Designing a minibinder against a WXG100 family protein

The starting design is a 78-residue minibinder made of two helices joined by a loop. It lies along the helices of its target, a WXG100 family type VII secretion target from Galactobacter valiniphilus.

Target sequence: MSEVTSVPAELGSLVESIKELGEYCTALKDGAGGFAYMLPNDWQGPAMGAFIGAFAAWETGAEELIQAAAALFDQADLAKKTYESTGEALTIAWNDFSSQLG

Starting binder: NSEKRKKLEEIKEDLEEQLEAVEEISEEVDKIEEKFNKVFPPAGGEEAEKIFKKIKKLLKTLTKLLEKQKEEVEEMLS

Computed backbone of the complex, before any changes:
Amino acid sequence: MSEVTSVPAELGSLVESIKELGEYCTALKDGAGGFAYMLPNDWQGPAMGAFIGAFAAWETGAEELIQAAAALFDQADLAKKTYESTGEALTIAWNDFSSQLG
Amino acid sequence: NSEKRKKLEEIKEDLEEQLEAVEEISEEVDKIEEKFNKVFPPAGGEEAEKIFKKIKKLLKTLTKLLEKQKEEVEEMLS
């Protein structure tokens, strides 16, 4: 058996992967900010209007994604810390995580 | 005009990069879900399954919205 720690190592890897997911989601949203800079008001027509609407909806969805990744991280990190302190296993029920995402 | 076309082509390229980023994020979500299922038993995983499903749905919606933005940029370029 590994020294105390094969389950904590896998939990650590999982928590780190979820943290990196949050960083990727944040970078995704931050990249989209450049589009707003490139949309002068004097560009007109139905296609510009549809673009602006889709962009606004995309920004809202990207923020929801960032929040979902952060919530997943918080739960995984809590489970990791709980396991480390108690040996309580992988049967720890997640909180009602979906209610936190809206 | 040539300045408008140049800006639209830059936006199109940025949208293509964002589509690639969403695909990469989707792959990471699949890997994370796989690791999660190895670490947490299925009985404790029903709420997590809902969360992963929501994340995957958001990623599909983001892909569709980027494709819509790309379509509209292509219309403005035509």
């Amino acid at each position: 058996m590994s020294e105390v720690t094969s389950v904590p190592a896998e939990l650590g890897s999982l928590v780190e992967s979820i943290k990196e997911l949050g960083e990727y989601c944040t970078a995704l949203k931050d990249g989209a900010g450049g589009f707003a800079y490139m949309l002068p008001n004097d560009w007109q027509g139905p296609a510009m209007g549809a673009f602006i609407g889709a962009f606004a909806a995309w920004e809202t969805g990207a923020e929801e994604l960032i929040q979902a990744a952060a919530a997943l991280f918080d739960q995984a990190d809590l489970a990791k810390k709980t396991y480390e302190s108690t040996g309580e296993a992988l049967t720890i029920a997640w909180n009602d995580f979906s209610s936190q995402l809206g | 005009n040539s300045e408008k076309r140049k800006k639209l082509e830059e936006i199109k390229e940025d949208l293509e990069e964002q589509l690639e980023a969403v695909e990469e994020i989707s792959e990471e979500v699949d890997k994370i879900e796989e690791k999660f299922n190895k670490v947490f038993p299925p009985a404790g995983g029903e709420e997590a399954e809902k969360i992963f499903k929501k994340i995957k749905k958001l990623l599909k919606t983001l892909t569709k919205l980027l494709e819509k933005q790309k379509e509209e940029v292509e219309e403005m370029l035509s």

Binder helix 1 runs from target Trp43 past Phe35 and Leu21 to Glu10, and helix 2 returns along target Leu72, Leu65, Trp58 and Phe51. Each round mutates the best binder so far, called the parent sequence. All structures here are computed, so read every binding effect as a prediction rather than a measurement.

1. Problem: What happens when Lys7 goes to Arg and Ile32 to Pro, both in helix 1? Solution: Predicted affinity falls sharply. The binder adopts a different pose: Arg7 leaves target Trp43, and position 32 trades target Ser17, Ile18 and Leu21 for Gly61, Glu64 and Leu65. Proline may disrupt the helix. The parent sequence stays.

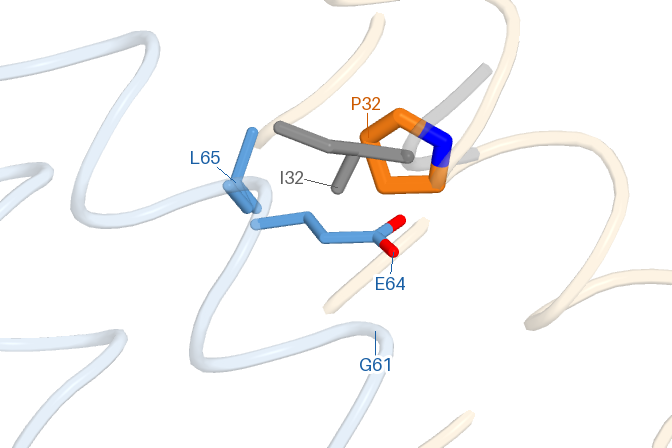
Ile32 to Pro by target Gly61, Glu64 and Leu65, with the old binder laid onto the new pose (old side chain gray, new orange, target blue). Here and below, any dashes link polar atoms that lie close in one sampled model; the text follows the consensus of the predictions, so the two can differ.

2. Problem: How do Ile51 to Asp, Leu58 to Gly and Met76 to Leu fare in helix 2? Solution: The variant ranks far worse and is dropped. No reliable pose emerges. Ile51 and Leu58 normally cover target Leu72 and Leu65, and neither a charged group nor glycine is likely to replace that nonpolar packing.

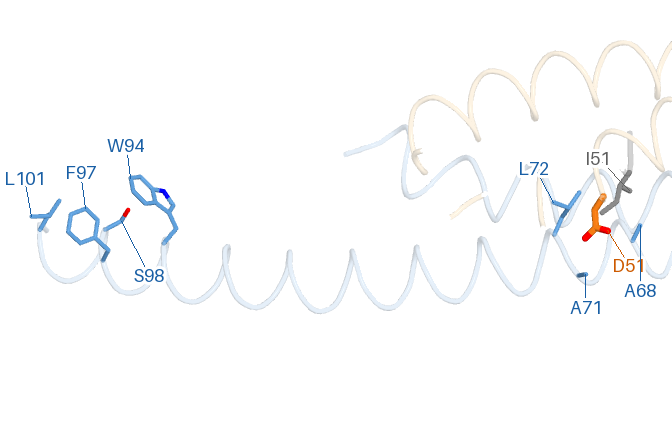
Ile51 to Asp, with target Ala68, Ala71, Leu72 and Trp94.

3. Problem: What about Lys4 to Arg, Ile11 to Arg and Leu58 to Ile? Solution: The binder is predicted to bind far worse, so these are discarded. The pose shifts, and position 11 leaves target Met38, Leu39 and Phe51 for Leu90. That greasy patch probably tolerates a charge poorly.

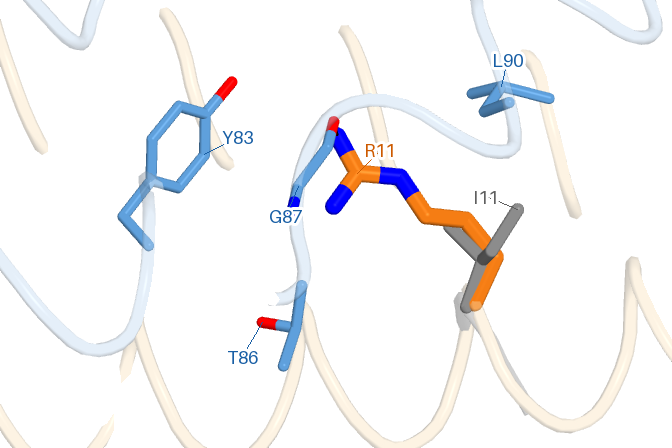
Ile11 to Arg near target Tyr83 and Leu90, with the old binder laid onto the new pose.

4. Problem: What follows from Lys35 to Tyr and Leu65 to Trp? Solution: The predicted effect is strongly negative, and neither is kept. The binder's placement becomes uncertain. Tyrosine may miss Lys35's hydrogen bonds to target Ser13 and Ser17, while tryptophan may crowd target Ala54, Ala57 and Trp58.

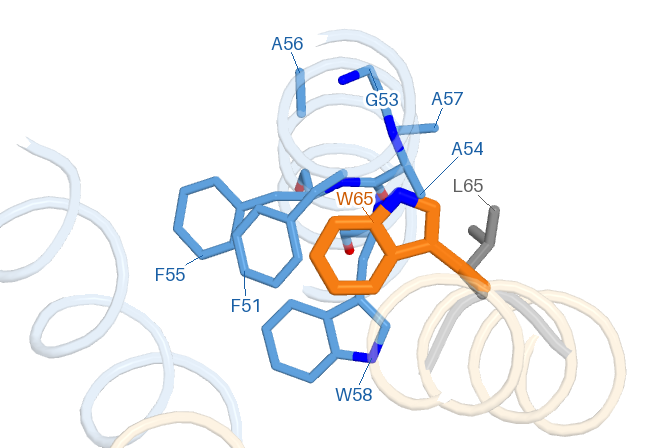
Leu65 to Trp by target Ala54, Ala57 and Trp58, with the variant laid onto the earlier pose.

5. Problem: How does the design respond to Lys7 to Val and Leu62 to Arg? Solution: It ranks far worse, leaving the parent sequence in place. The model finds no dependable pose. Leu62 nestles against target Trp58, Gly61, Ala62 and Leu65, where a long, charged arginine would plausibly fit badly.

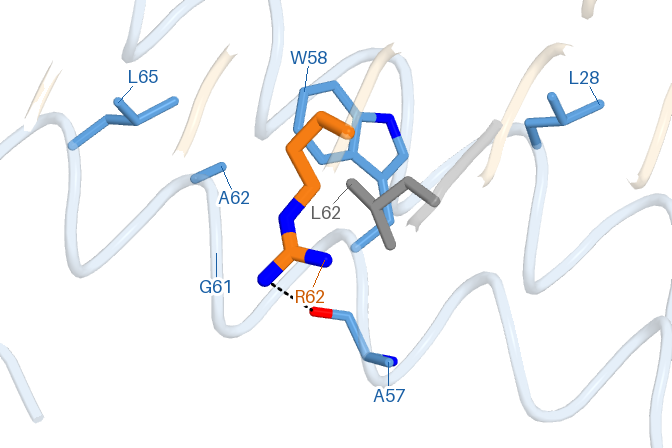
Leu62 to Arg, with target Trp58, Gly61, Ala62 and Leu65.

6. Problem: What do Asp14 to Ile, Ile25 to Tyr and Ile55 to Phe do together? Solution: Predicted affinity falls steeply, and all are dropped. The complex has no well-defined pose. Ile25 normally meets target Tyr24, Cys25 and Leu28, and Ile55 meets target Leu65 and Ala68; rings may be too bulky there.

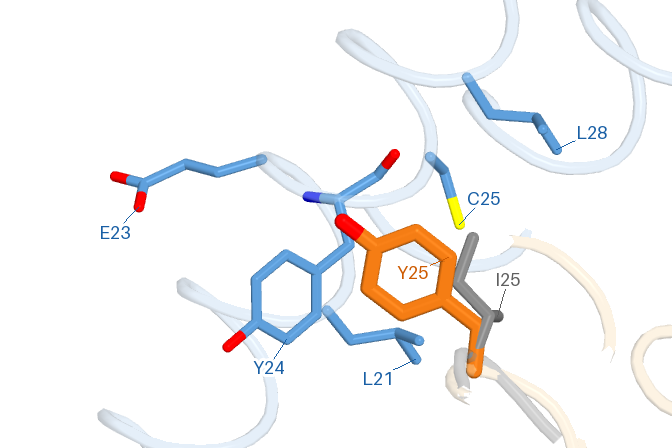
Ile25 to Tyr by target Tyr24, Cys25 and Leu28, with the variant laid onto the earlier pose.

7. Problem: What comes of Phe36 to Tyr, Pro41 to Gly in the loop, and Leu58 to Lys? Solution: The variant is predicted to bind far worse and is set aside. Tyr36 still touches target Leu14, and Lys58 even adds a salt bridge to target Glu64. The contacts do not explain the loss.

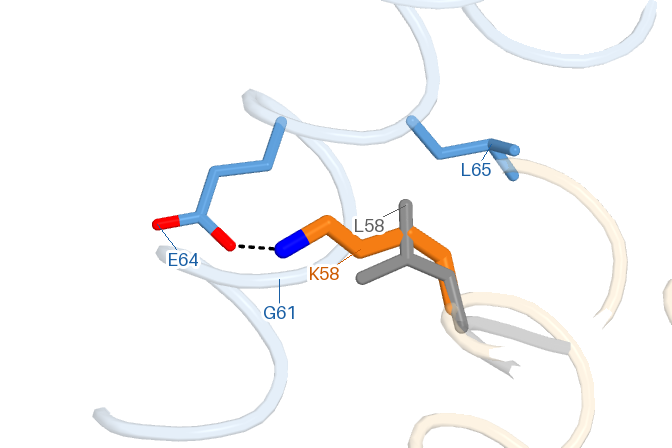
Leu58 to Lys, with target Gly61, Glu64 and Leu65.

8. Problem: What does Gln69 to Val do alone in helix 2? Solution: It ranks worse and is not kept. Valine retains target Phe51 but loses Ala54 and Phe55, while binder Glu72 and Glu75 come off target Ala47. This site seems to need a longer reach.

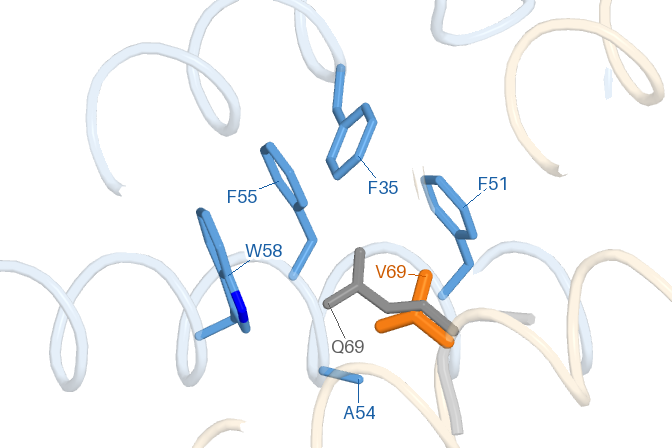
Gln69 to Val, with target Phe51, Ala54 and Phe55.

9. Problem: And Glu28 to Phe, alone in helix 1? Solution: Predicted affinity rises, and this becomes the parent sequence. Glutamate makes no lasting contact, whereas the ring lies against target Ser17, Glu20, Leu21 and Tyr24. It probably buries more surface and removes a like charge near target Glu20.

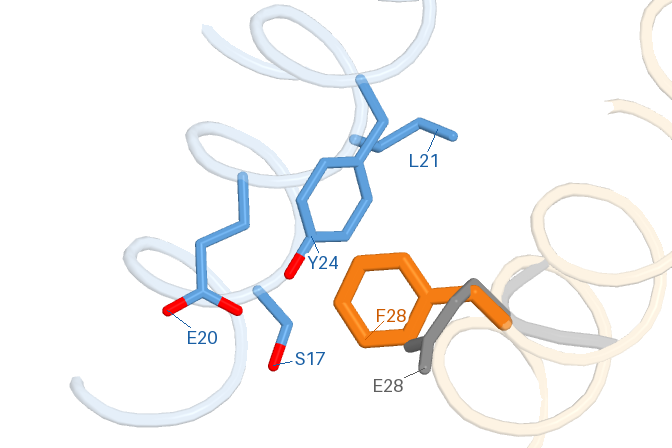
Glu28 to Phe, with target Ser17, Glu20, Leu21 and Tyr24.

10. Problem: How do Phe36 to Tyr, Val39 to Ile and Gln69 to Met combine? Solution: The predicted effect is positive, and all three carry forward. Met69 keeps target Phe51, Ala54 and Phe55 and adds Trp58, so a flexible nonpolar chain may suit this aromatic cluster. Ile39 keeps valine's partners, and Tyr36 holds target Leu14 but loses Trp94. The credit cannot be divided.

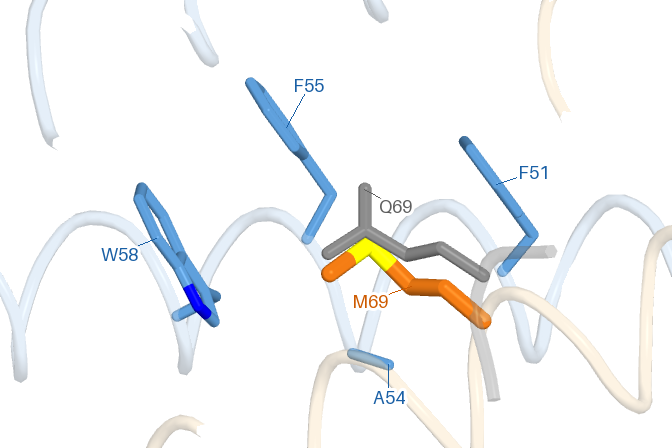
Gln69 to Met, with target Phe51, Ala54, Phe55 and Trp58.

11. Problem: What about Glu47 to Asp and Leu66 to Ile in helix 2? Solution: The design ranks about the same, so the parent sequence stands. Both swaps preserve the chemistry: position 47 still grazes target Gln75, and position 66 still rests on target Trp58.

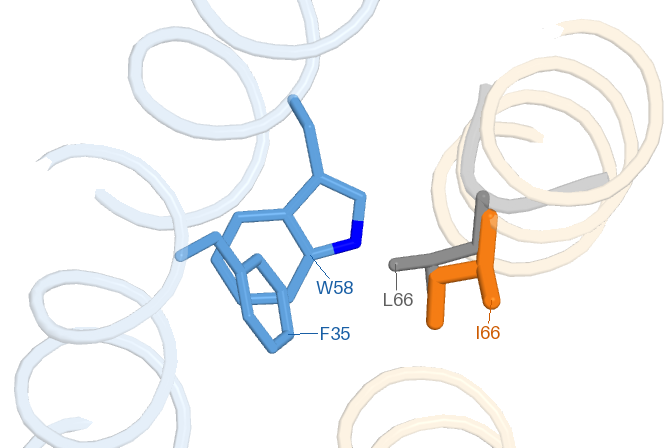
Leu66 to Ile, with target Phe35 and Trp58.

12. Problem: Where do Glu10 to Met, Leu59 to Trp and Met69 to Ile lead? Solution: Predicted affinity falls a long way, and the variant is discarded. Trp59 gives up target Leu65, Ile69 no longer reaches target Trp58, and binder Asp14 and Gln18 lose target Phe35. Like valine, isoleucine may be too short at 69.

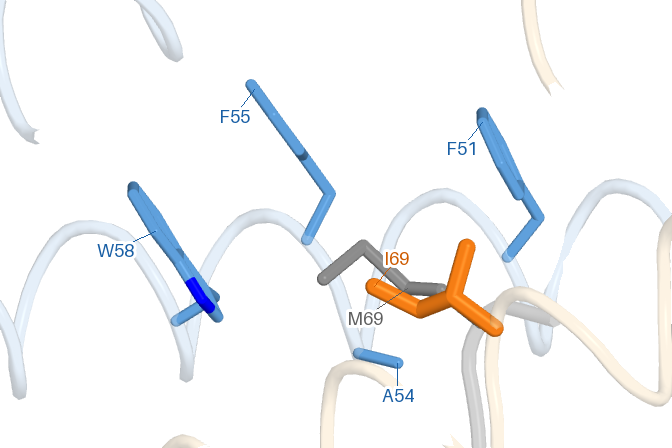
Met69 to Ile, with target Phe51, Ala54, Phe55 and Trp58.

13. Problem: What results from Ile32 to Val, Tyr36 to Ile and Glu72 to Met? Solution: The binder is predicted to bind worse, so none is kept. Met72 keeps glutamate's partners and Ile36 gains target Leu72 and Trp94. The smaller Val32, however, loses target Ile18 and Leu21, which may leave a gap.

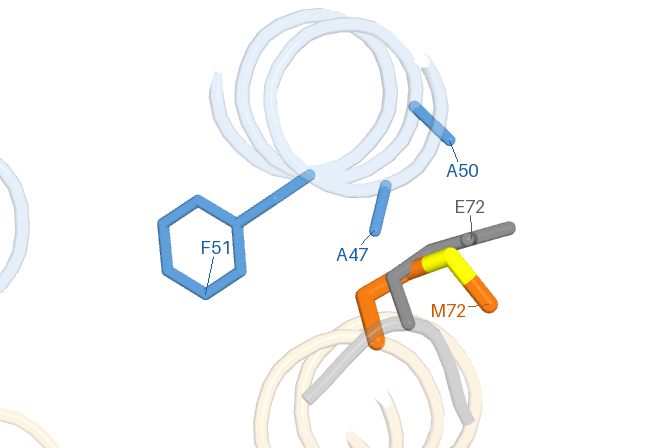
Glu72 to Met, with target Ala47, Ala50 and Phe51.

14. Problem: How do Ile11 to Leu and Lys35 to Arg fare in helix 1? Solution: The pair ranks better and becomes the parent sequence. Leu11 trades target Trp43 for Phe35 and Leu39, staying on Met38 and Phe51. Arg35 keeps the hydrogen bonds to target Ser13 and Ser17, adding one to the Ser13 backbone, a salt bridge to Glu10 and packing on Leu14. Either mutation could drive the gain.

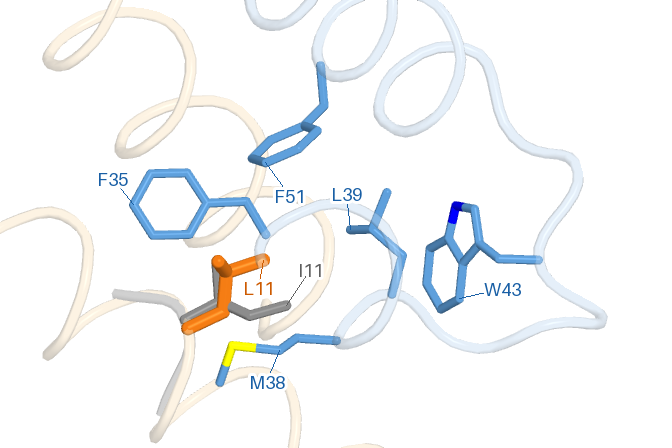
Ile11 to Leu, with target Phe35, Met38, Leu39, Trp43 and Phe51.

15. Problem: What happens with Lys7 to Val, Phe40 to Met in the loop, and Ile55 to Trp? Solution: The predicted effect is strongly negative, and all are dropped. Val7 gains target Trp43, but Met40 loses target Ala79, and Trp55 swaps target Leu72 for Leu21 and Ala69. Its bulk may displace helix 1, since binder Lys4 and Leu8 leave target Pro40.

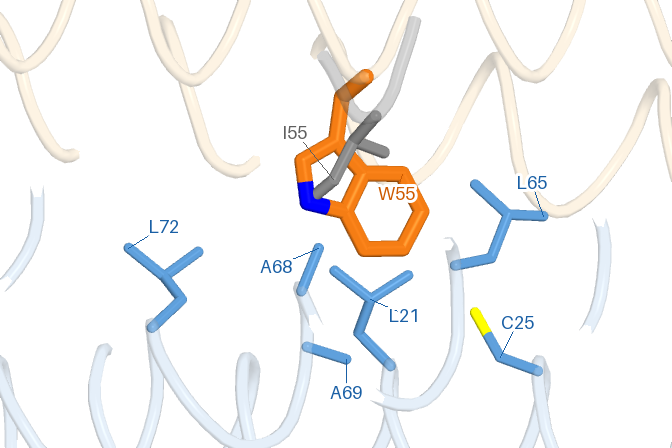
Ile55 to Trp, with target Leu21, Leu65, Ala68, Ala69 and Leu72.

16. Problem: What do Gln18 to Glu and Lys68 to Val do? Solution: Predicted affinity is essentially unchanged, and the parent sequence stays. Glu18 loses a hydrogen bond to the backbone of target Leu28 but keeps its packing, and Val68 still touches target Ala54. That bond appears dispensable.

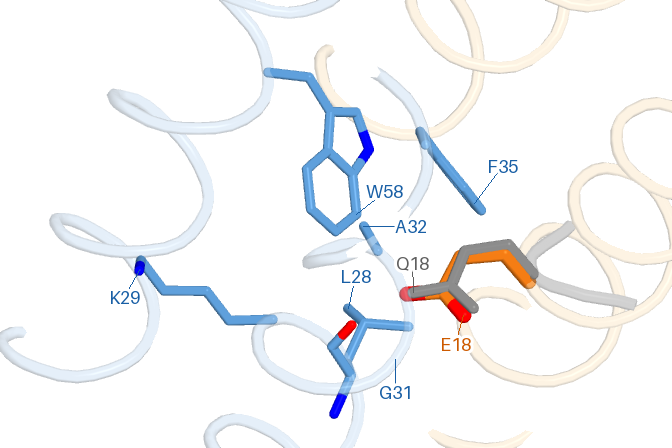
Gln18 to Glu, with target Leu28, Phe35 and Trp58.

17. Problem: What follows from Leu15 to Thr and Met69 to Arg? Solution: The variant ranks far worse and is not kept. The smaller, polar Thr15 loses target Phe35, and Arg69 loses target Ala54 and Trp58. Arginine has length, but its charge probably suits this nonpolar site poorly.

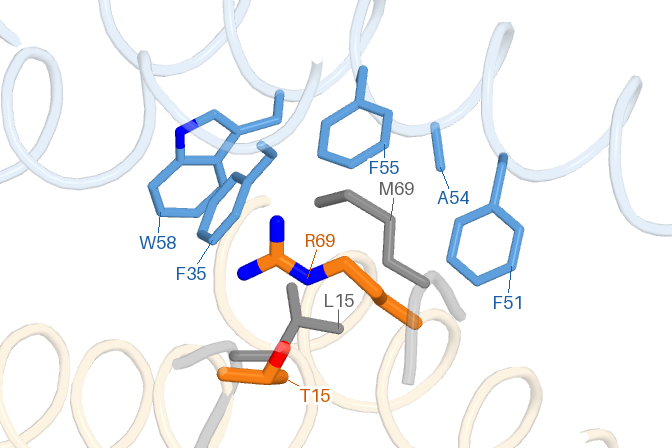
Met69 to Arg and Leu15 to Thr, with target Phe35, Phe51, Ala54, Phe55 and Trp58.

The best design comes from round 14 and is predicted to bind far better than the start, with a confidently modelled interface. It carries Ile11 to Leu, Glu28 to Phe, Lys35 to Arg, Phe36 to Tyr, Val39 to Ile and Gln69 to Met.

Final binder: NSEKRKKLEELKEDLEEQLEAVEEISEFVDKIEERYNKIFPPAGGEEAEKIFKKIKKLLKTLTKLLEKMKEEVEEMLS

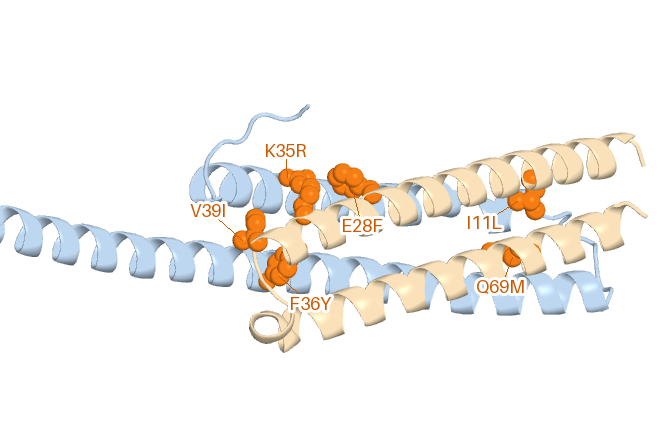
The final complex, target pale blue and binder pale orange, with side chains that differ from the start as orange spheres.

For this target, the predictions favor a long nonpolar face, with medium aliphatic side chains at binder positions 11, 15, 25, 32, 51, 55, 58, 59, 62 and 65. They favor phenylalanine at 28 against target Leu21 and Tyr24, and methionine at 69 among target Phe51, Phe55 and Trp58. At 35, arginine suits target Glu10, Ser13 and Ser17.

They disfavor valine at 69. Judging from combined mutations, also avoid proline or glycine within the helices, charges at 11, 51, 58, 62 or 69, smaller side chains at 15 or 32, and rings at 25, 55, 59 or 65.